# Mutating a minibinder against a plasmid killer protein

The target is a bacterial plasmid maintenance system killer protein.

Target sequence: MGDKLHIKYRTKKLEKICTNANEAEKKLGKRMAEKLHHRIDEISAAPSVEIMLQFGIGRCHPLKGNRKSQYAVDLLHPYRLVFEKIGNEIQIANIIEIVNYHKKG

Starting binder sequence: NEEHRRILRLLKALYRELRSHYDPDDSDLIIKINITKKLINAIEKGEISDELIPTIINILRIYFKDFKRRNPGKDLSEIQRILDAL

The two are predicted to dock like this:
């Protein structure tokens, strides 16, 4: 029996947006809301962040700097969804924020 | 074994559909194409443990759900039938 990542949300606002299609569409627009919920589905289906990294799900990658155990997956360019990995064998993906990423070009 | 054969059938059918919609500006689609191809190869070589099978199925259901939503007029009944049998 495979475990799945457990998803938590840093704020009630994030939880609403990530779990409610009408709220996400109002706040983010239809295309971004659909991408966000697709990413949440992918995170929910994975047994661990390590599997997300290995498979390249959503272009999952660790954040740079001194931020401990934080990872990003792509939303619509230039936005990313940031979550924190909590735990090792039983893992929680704690959704932290949606950020605007700018590539230096 | 029979479960591996069914998953391989699903992977190959989904890979064909994803490839047929190839768009060099859709990096997410490209990633999904590459993942399905790698999984096909790994299963054919016997390199996938049985413990990963439920994870692979869940990922493929999510890929198919997204593809279906993005292509509402396309006949995807073959893939749906394979998924329903899993």
């Amino acid at each position: 029996m495979g475990d799945k990542l457990h998803i938590k949300y840093r704020t009630k606002k994030l939880e609403k947006i990530c779990t409610n299609a009408n709220e996400a569409e109002k706040k983010l627009g239809k295309r971004m809301a659909e991408k966000l919920h697709h990413r949440i589905d992918e995170i929910s289906a994975a047994p661990s962040v390590e599997i997300m990294l290995q498979f390249g799900i959503g272009r999952c990658h660790p954040l740079k700097g001194n931020r401990k155990s934080q990872y990003a997956v792509d939303l619509l360019h230039p936005y990313r969804l940031v979550f924190e990995k909590i735990g090792n064998e039983i893992q929680i993906a704690n959704i932290i924020e949606i950020v605007n990423y700018h590539k230096k070009g | 074994n029979e479960e591996h054969r069914r998953i391989l059938r699903l992977l190959k059918a989904l890979y064909r559909e994803l490839r047929s919609h190839y768009d060099p500006d859709d990096s997410d689609l490209i990633i999904k194409i590459n993942i399905t191809k790698k999984l096909i190869n790994a299963i054919e070589k016997g390199e996938i443990s049985d413990e990963l099978i439920p994870t692979i199925i869940n990922i493929l259901r999510i890929y198919f759900k997204d593809f279906k939503r993005r292509n509402p007029g396309k006949d995807l009944s073959e893939i749906q039938r394979i998924l329903d049998a899993l």

All the structures and binding outcomes described here are computed predictions, and none has been measured.

1. The binder mutation R69->K ranks about the same as the starting design, which remains the running best. On the binder's helix 3, R69 rests against target E34, and the lysine makes a salt bridge there instead. Binder K38 and L52 pick up contacts too, while binder K65 loses its salt bridge to target D41. These gains and losses may simply offset one another.

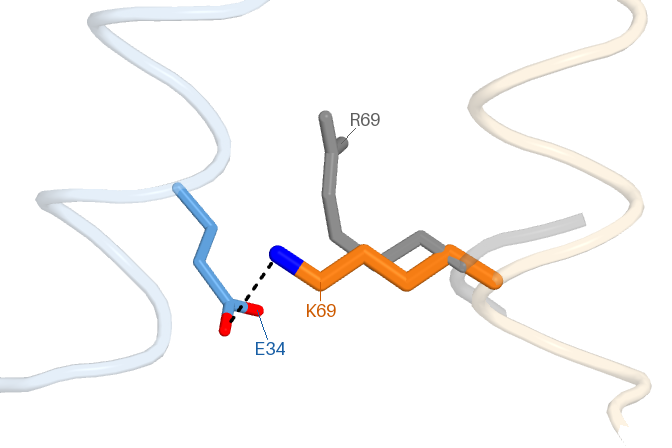
R69->K beside target E34, with the old side chain in gray, the new one in orange and the target in blue. Each close-up shows one of several predicted models, with close polar atoms joined by dashes; the text follows the consensus of the predictions, so the two can differ.

2. With I59->Q, the design ranks far lower than the running best. I59, also on helix 3, lies against the hydrophobic target residues F55 and I57. The mutant cannot be placed reliably on the target, so its contacts are unknown. A likely explanation is that a polar amide is costly to bury against side chains that offer it no hydrogen bonds.

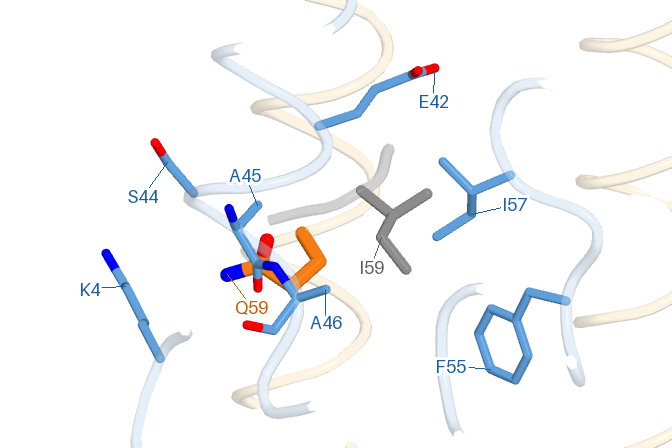
I59->Q laid onto the earlier design's pose, near target residues including E42, A45, F55 and I57.

3. R69->Q leaves the ranking essentially unchanged. The arginine leans on target E34, whereas the glutamine has no lasting contact with the target. Giving up both the contact and the positive charge has no evident cost, which suggests that this position contributes little.

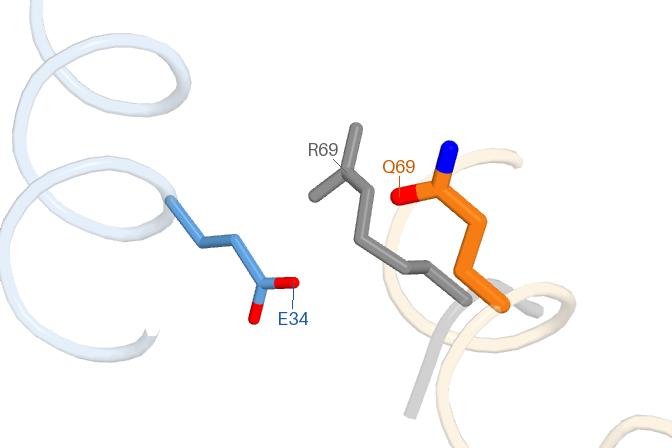
R69->Q shown with target E34.

4. The I62->L mutant ranks level with the running best. On helix 3, either side chain sits against target D41 and E42, so the site appears to accept a differently branched hydrophobic residue of the same size. Binder K32 also comes close to the like-charged target R39, with no apparent net penalty.

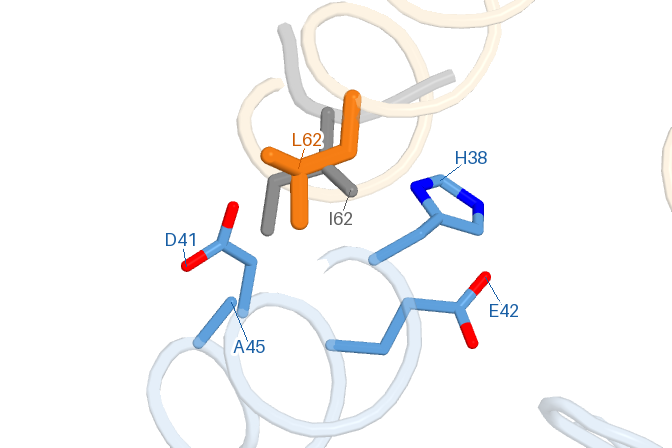
I62->L among target H38, D41, E42 and A45.

5. I59->A makes no real difference to the ranking, and the starting design is still the running best. Alanine gives up the isoleucine's packing against target F55 and I57 and makes no stable contact in its place. Set beside the glutamine result, this suggests that leaving the space partly empty is much cheaper than filling it with a polar group.

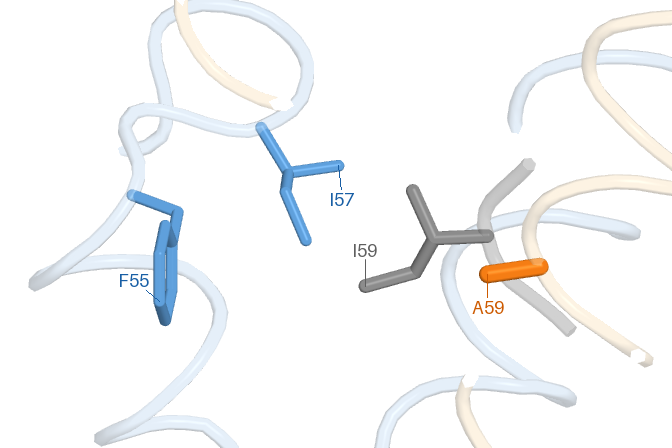
I59->A next to target F55 and I57.

6. The combination R19->M + G46->D + R61->K ranks higher and becomes the running best, so all three mutations are carried forward. They lie on helix 1, in a loop and on helix 3, respectively, and none holds a persistent contact with the target before or after. The contacts therefore do not explain the gain. An effect on the binder's own fold or charge is possible, but no single mutation can be credited.

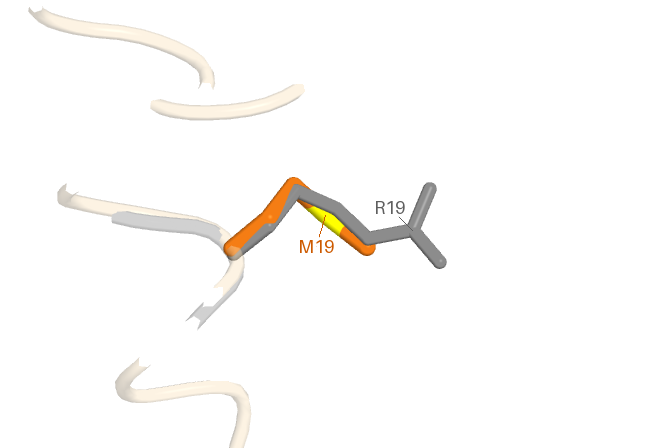
R19->M, with no target residue near enough to be drawn.

7. Y63->Q ranks far higher and is kept in the new running best. The tyrosine on helix 3 only grazes target E42 and I57, while the glutamine hydrogen-bonds to E42. New packing appears elsewhere, with binder I31 on target G58, binder K38 on target F55 and binder L52 on target I51. Meanwhile binder K32 loses its hydrogen bond and packing with target H38, and binder K65 its salt bridge to target D41. Removing a bulky, poorly engaged ring plausibly lets the helices settle better, so the gain need not come from the new hydrogen bond.

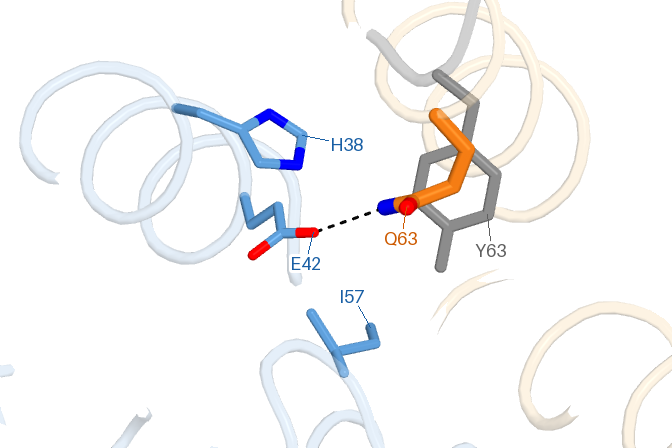
Y63->Q with target H38, E42 and I57.

8. K38->P ranks lower than the running best and is dropped. The lysine on helix 2 lies against target F55, a contact that proline does not maintain. Binder L52 also leaves target I51, although binder I59 gains packing with target F55 and binder K65 regains its salt bridge to target D41. Proline lacks the backbone NH needed for helical hydrogen bonding, so a distorted helix may add to the cost of the lost packing.

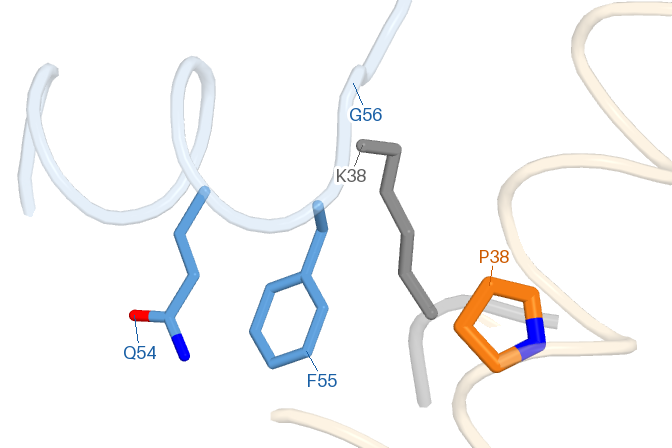
K38->P beside target Q54, F55 and G56.

9. The K32->F mutant ranks higher and takes over as the running best. By now K32, on helix 2, only brushes target H38, and the phenylalanine finds no consistent partner on the target. What does appear is a hydrogen bond from binder K38 to the backbone of target Q54. The benefit thus seems indirect, perhaps from how helix 2 sits or from removing a positive charge near a basic stretch of the target.

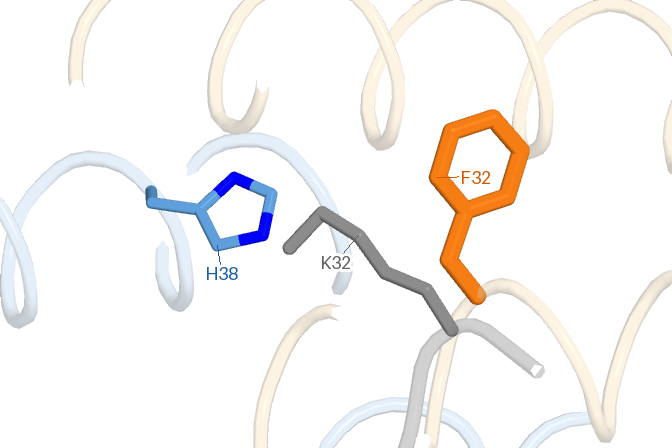
K32->F shown with target H38.

10. After D66->N, the ranking stays about where it was, and the aspartate is retained. Both residues rest against target H38 from helix 3, and the asparagine adds a hydrogen bond to it. Neither that bond nor the negative charge looks decisive, perhaps because water competes well for these polar groups.

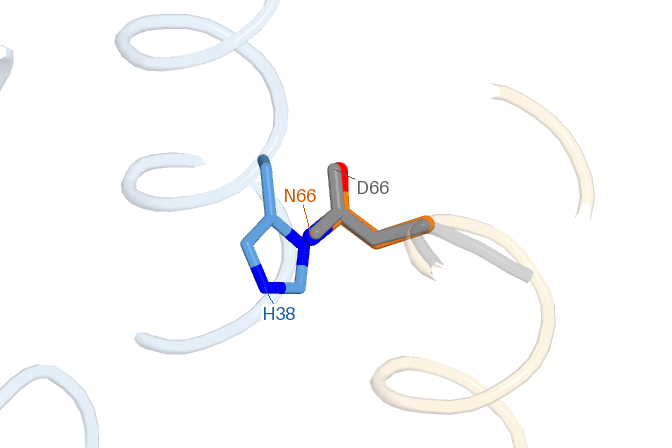
D66->N next to target H38.

11. I62->D sends the design far lower in the ranking. The isoleucine packs against target D41, but the aspartate makes only glancing contact with target A45. Binder K38 loses its hydrogen bond to the target Q54 backbone, and binder I59 its packing against target A45. Since leucine is tolerated here, the probable trouble is replacing a hydrophobic side chain with a carboxylate beside the acidic target residues D41 and E42.

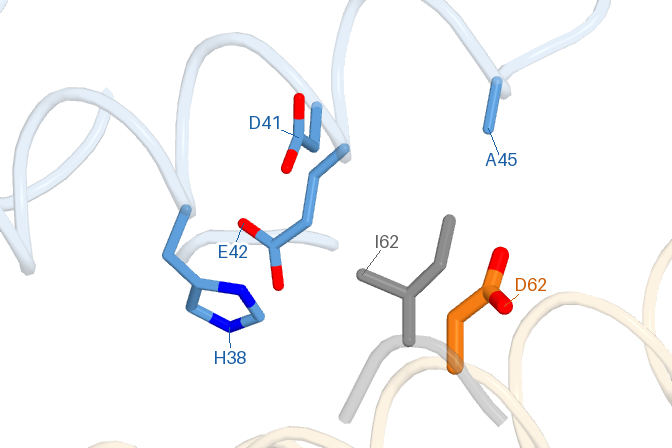
I62->D among target H38, D41, E42 and A45.

12. I35->S ranks on a par with the running best and is not adopted. The isoleucine on helix 2 covers target F55 and I57, whereas the serine hydrogen-bonds to the F55 backbone. Binder A42 now meets target F55 and binder D66 forms a salt bridge with target K35, while binder K38 lets go of the target Q54 backbone. The new interactions may make up for those lost.

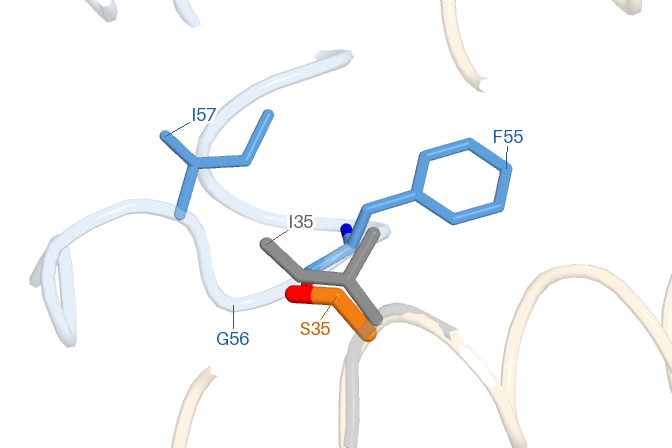
I35->S beside target F55, G56 and I57.

13. The ranking hardly responds to L52->V, so the leucine stays. On helix 3, it reaches target I51, which the shorter valine only skims. Close packing at this spot appears to be dispensable.

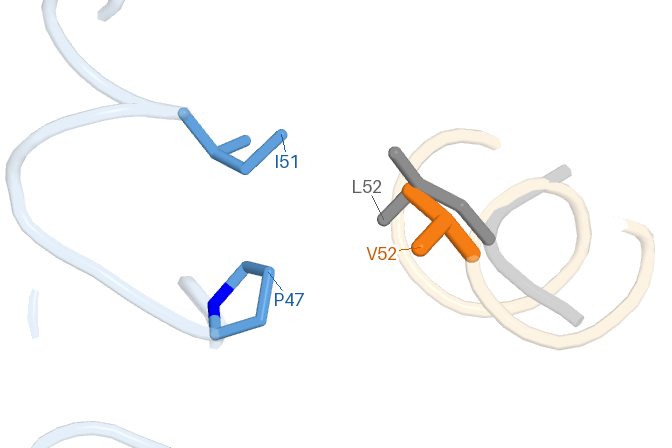
L52->V with target P47 and I51.

14. Q63->S ranks about the same as the running best, which keeps its glutamine. Serine loses the hydrogen bond to target E42 and has only marginal contact with that residue and target H38. This supports the idea that the earlier gain at position 63 comes mainly from removing the tyrosine.

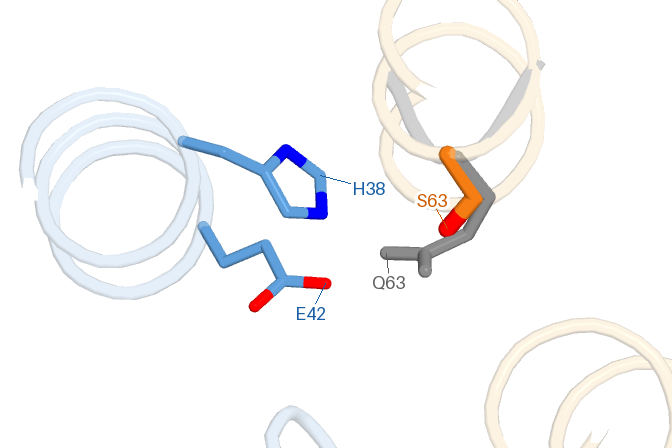
Q63->S near target H38 and E42.

15. Together, I31->V + I35->V + R69->V rank neither higher nor lower, and none is carried forward. On helix 2, V31 keeps target R59 but loses G58, and V35 keeps target F55 but loses I57. On helix 3, V69 scarcely reaches target E34, where the arginine has both packing and a salt bridge. Binder D66 gains a salt bridge to target K35. The trimming is tolerated as a set, though individual effects could be cancelling.

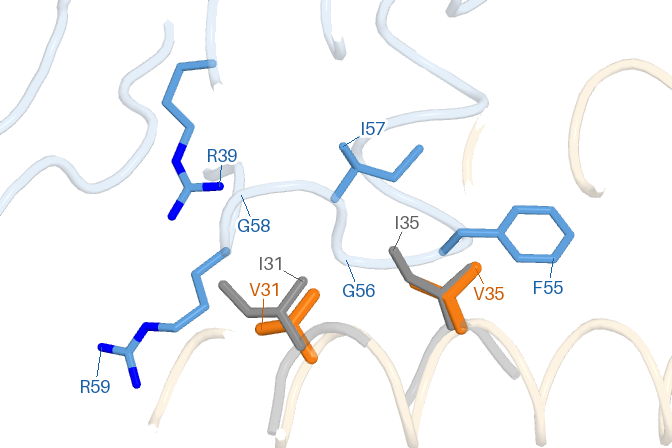
I31->V + I35->V with target residues including F55, I57, G58 and R59.

16. The Q63->E mutant also ranks alongside the running best and does not replace it. Where glutamine hydrogen-bonds to target E42, glutamate lies against that residue despite their like charges and hydrogen-bonds to target H38. The new bond may offset the repulsion, which could explain why an acid is accepted here and penalized at binder position 62.

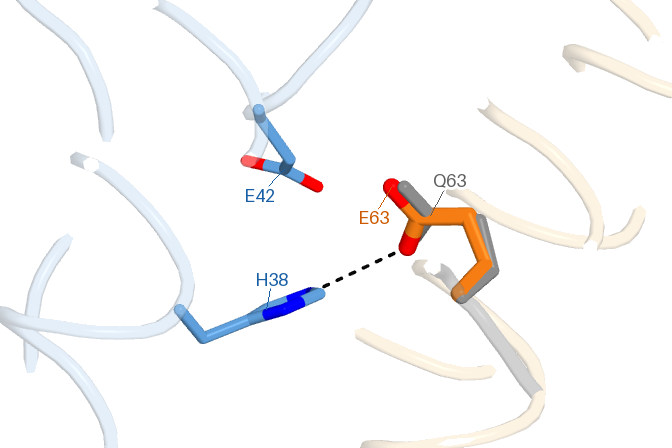
Q63->E near target H38 and E42.

The best design overall is mutant 9, which carries R19->M + K32->F + G46->D + R61->K + Y63->Q. It ranks far higher than the starting design, and its interface is predicted with confidence.

Final binder sequence: NEEHRRILRLLKALYRELMSHYDPDDSDLIIFINITKKLINAIEKDEISDELIPTIINILKIQFKDFKRRNPGKDLSEIQRILDAL

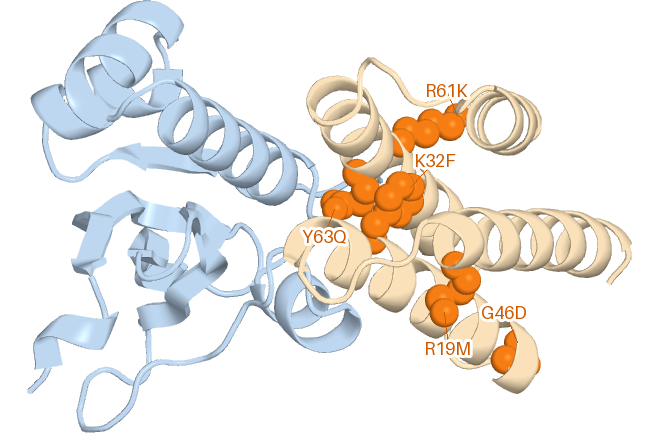
The whole final complex, with the target in pale blue, the binder in pale orange and the side chains that differ from the start as orange spheres.

The predictions favor a binder whose helices 2 and 3 cover the target's hydrophobic patch around F55 and I57 and extend along its charged helix near H38, D41 and E42. Binder I35, K38, I56 and I59 meet the patch, and binder I62, Q63, D66 and R69 follow the helix. Binder D28 forms salt bridges with target K35 and R39, and binder T55 rests on target P47, although these binder residues, like I56, are untested.

The preferred side chains are nonpolar at binder position 59, where isoleucine or alanine serves, and aliphatic at 62, where isoleucine or leucine does. Position 63 favors something less bulky than tyrosine, with glutamine, serine and glutamate ranking alike. Lysine suits position 38, reaching target F55 and the Q54 backbone, and phenylalanine is favored over lysine at 32 without a direct contact to explain it. The mutations at 19, 46 and 61 are best kept as a group, while positions 31, 35, 52, 66 and 69 tolerate the substitutions tried. The changes to avoid are glutamine at 59, aspartate at 62 and proline at 38, and an extra hydrogen bond or salt bridge is not enough by itself to promise better predicted binding.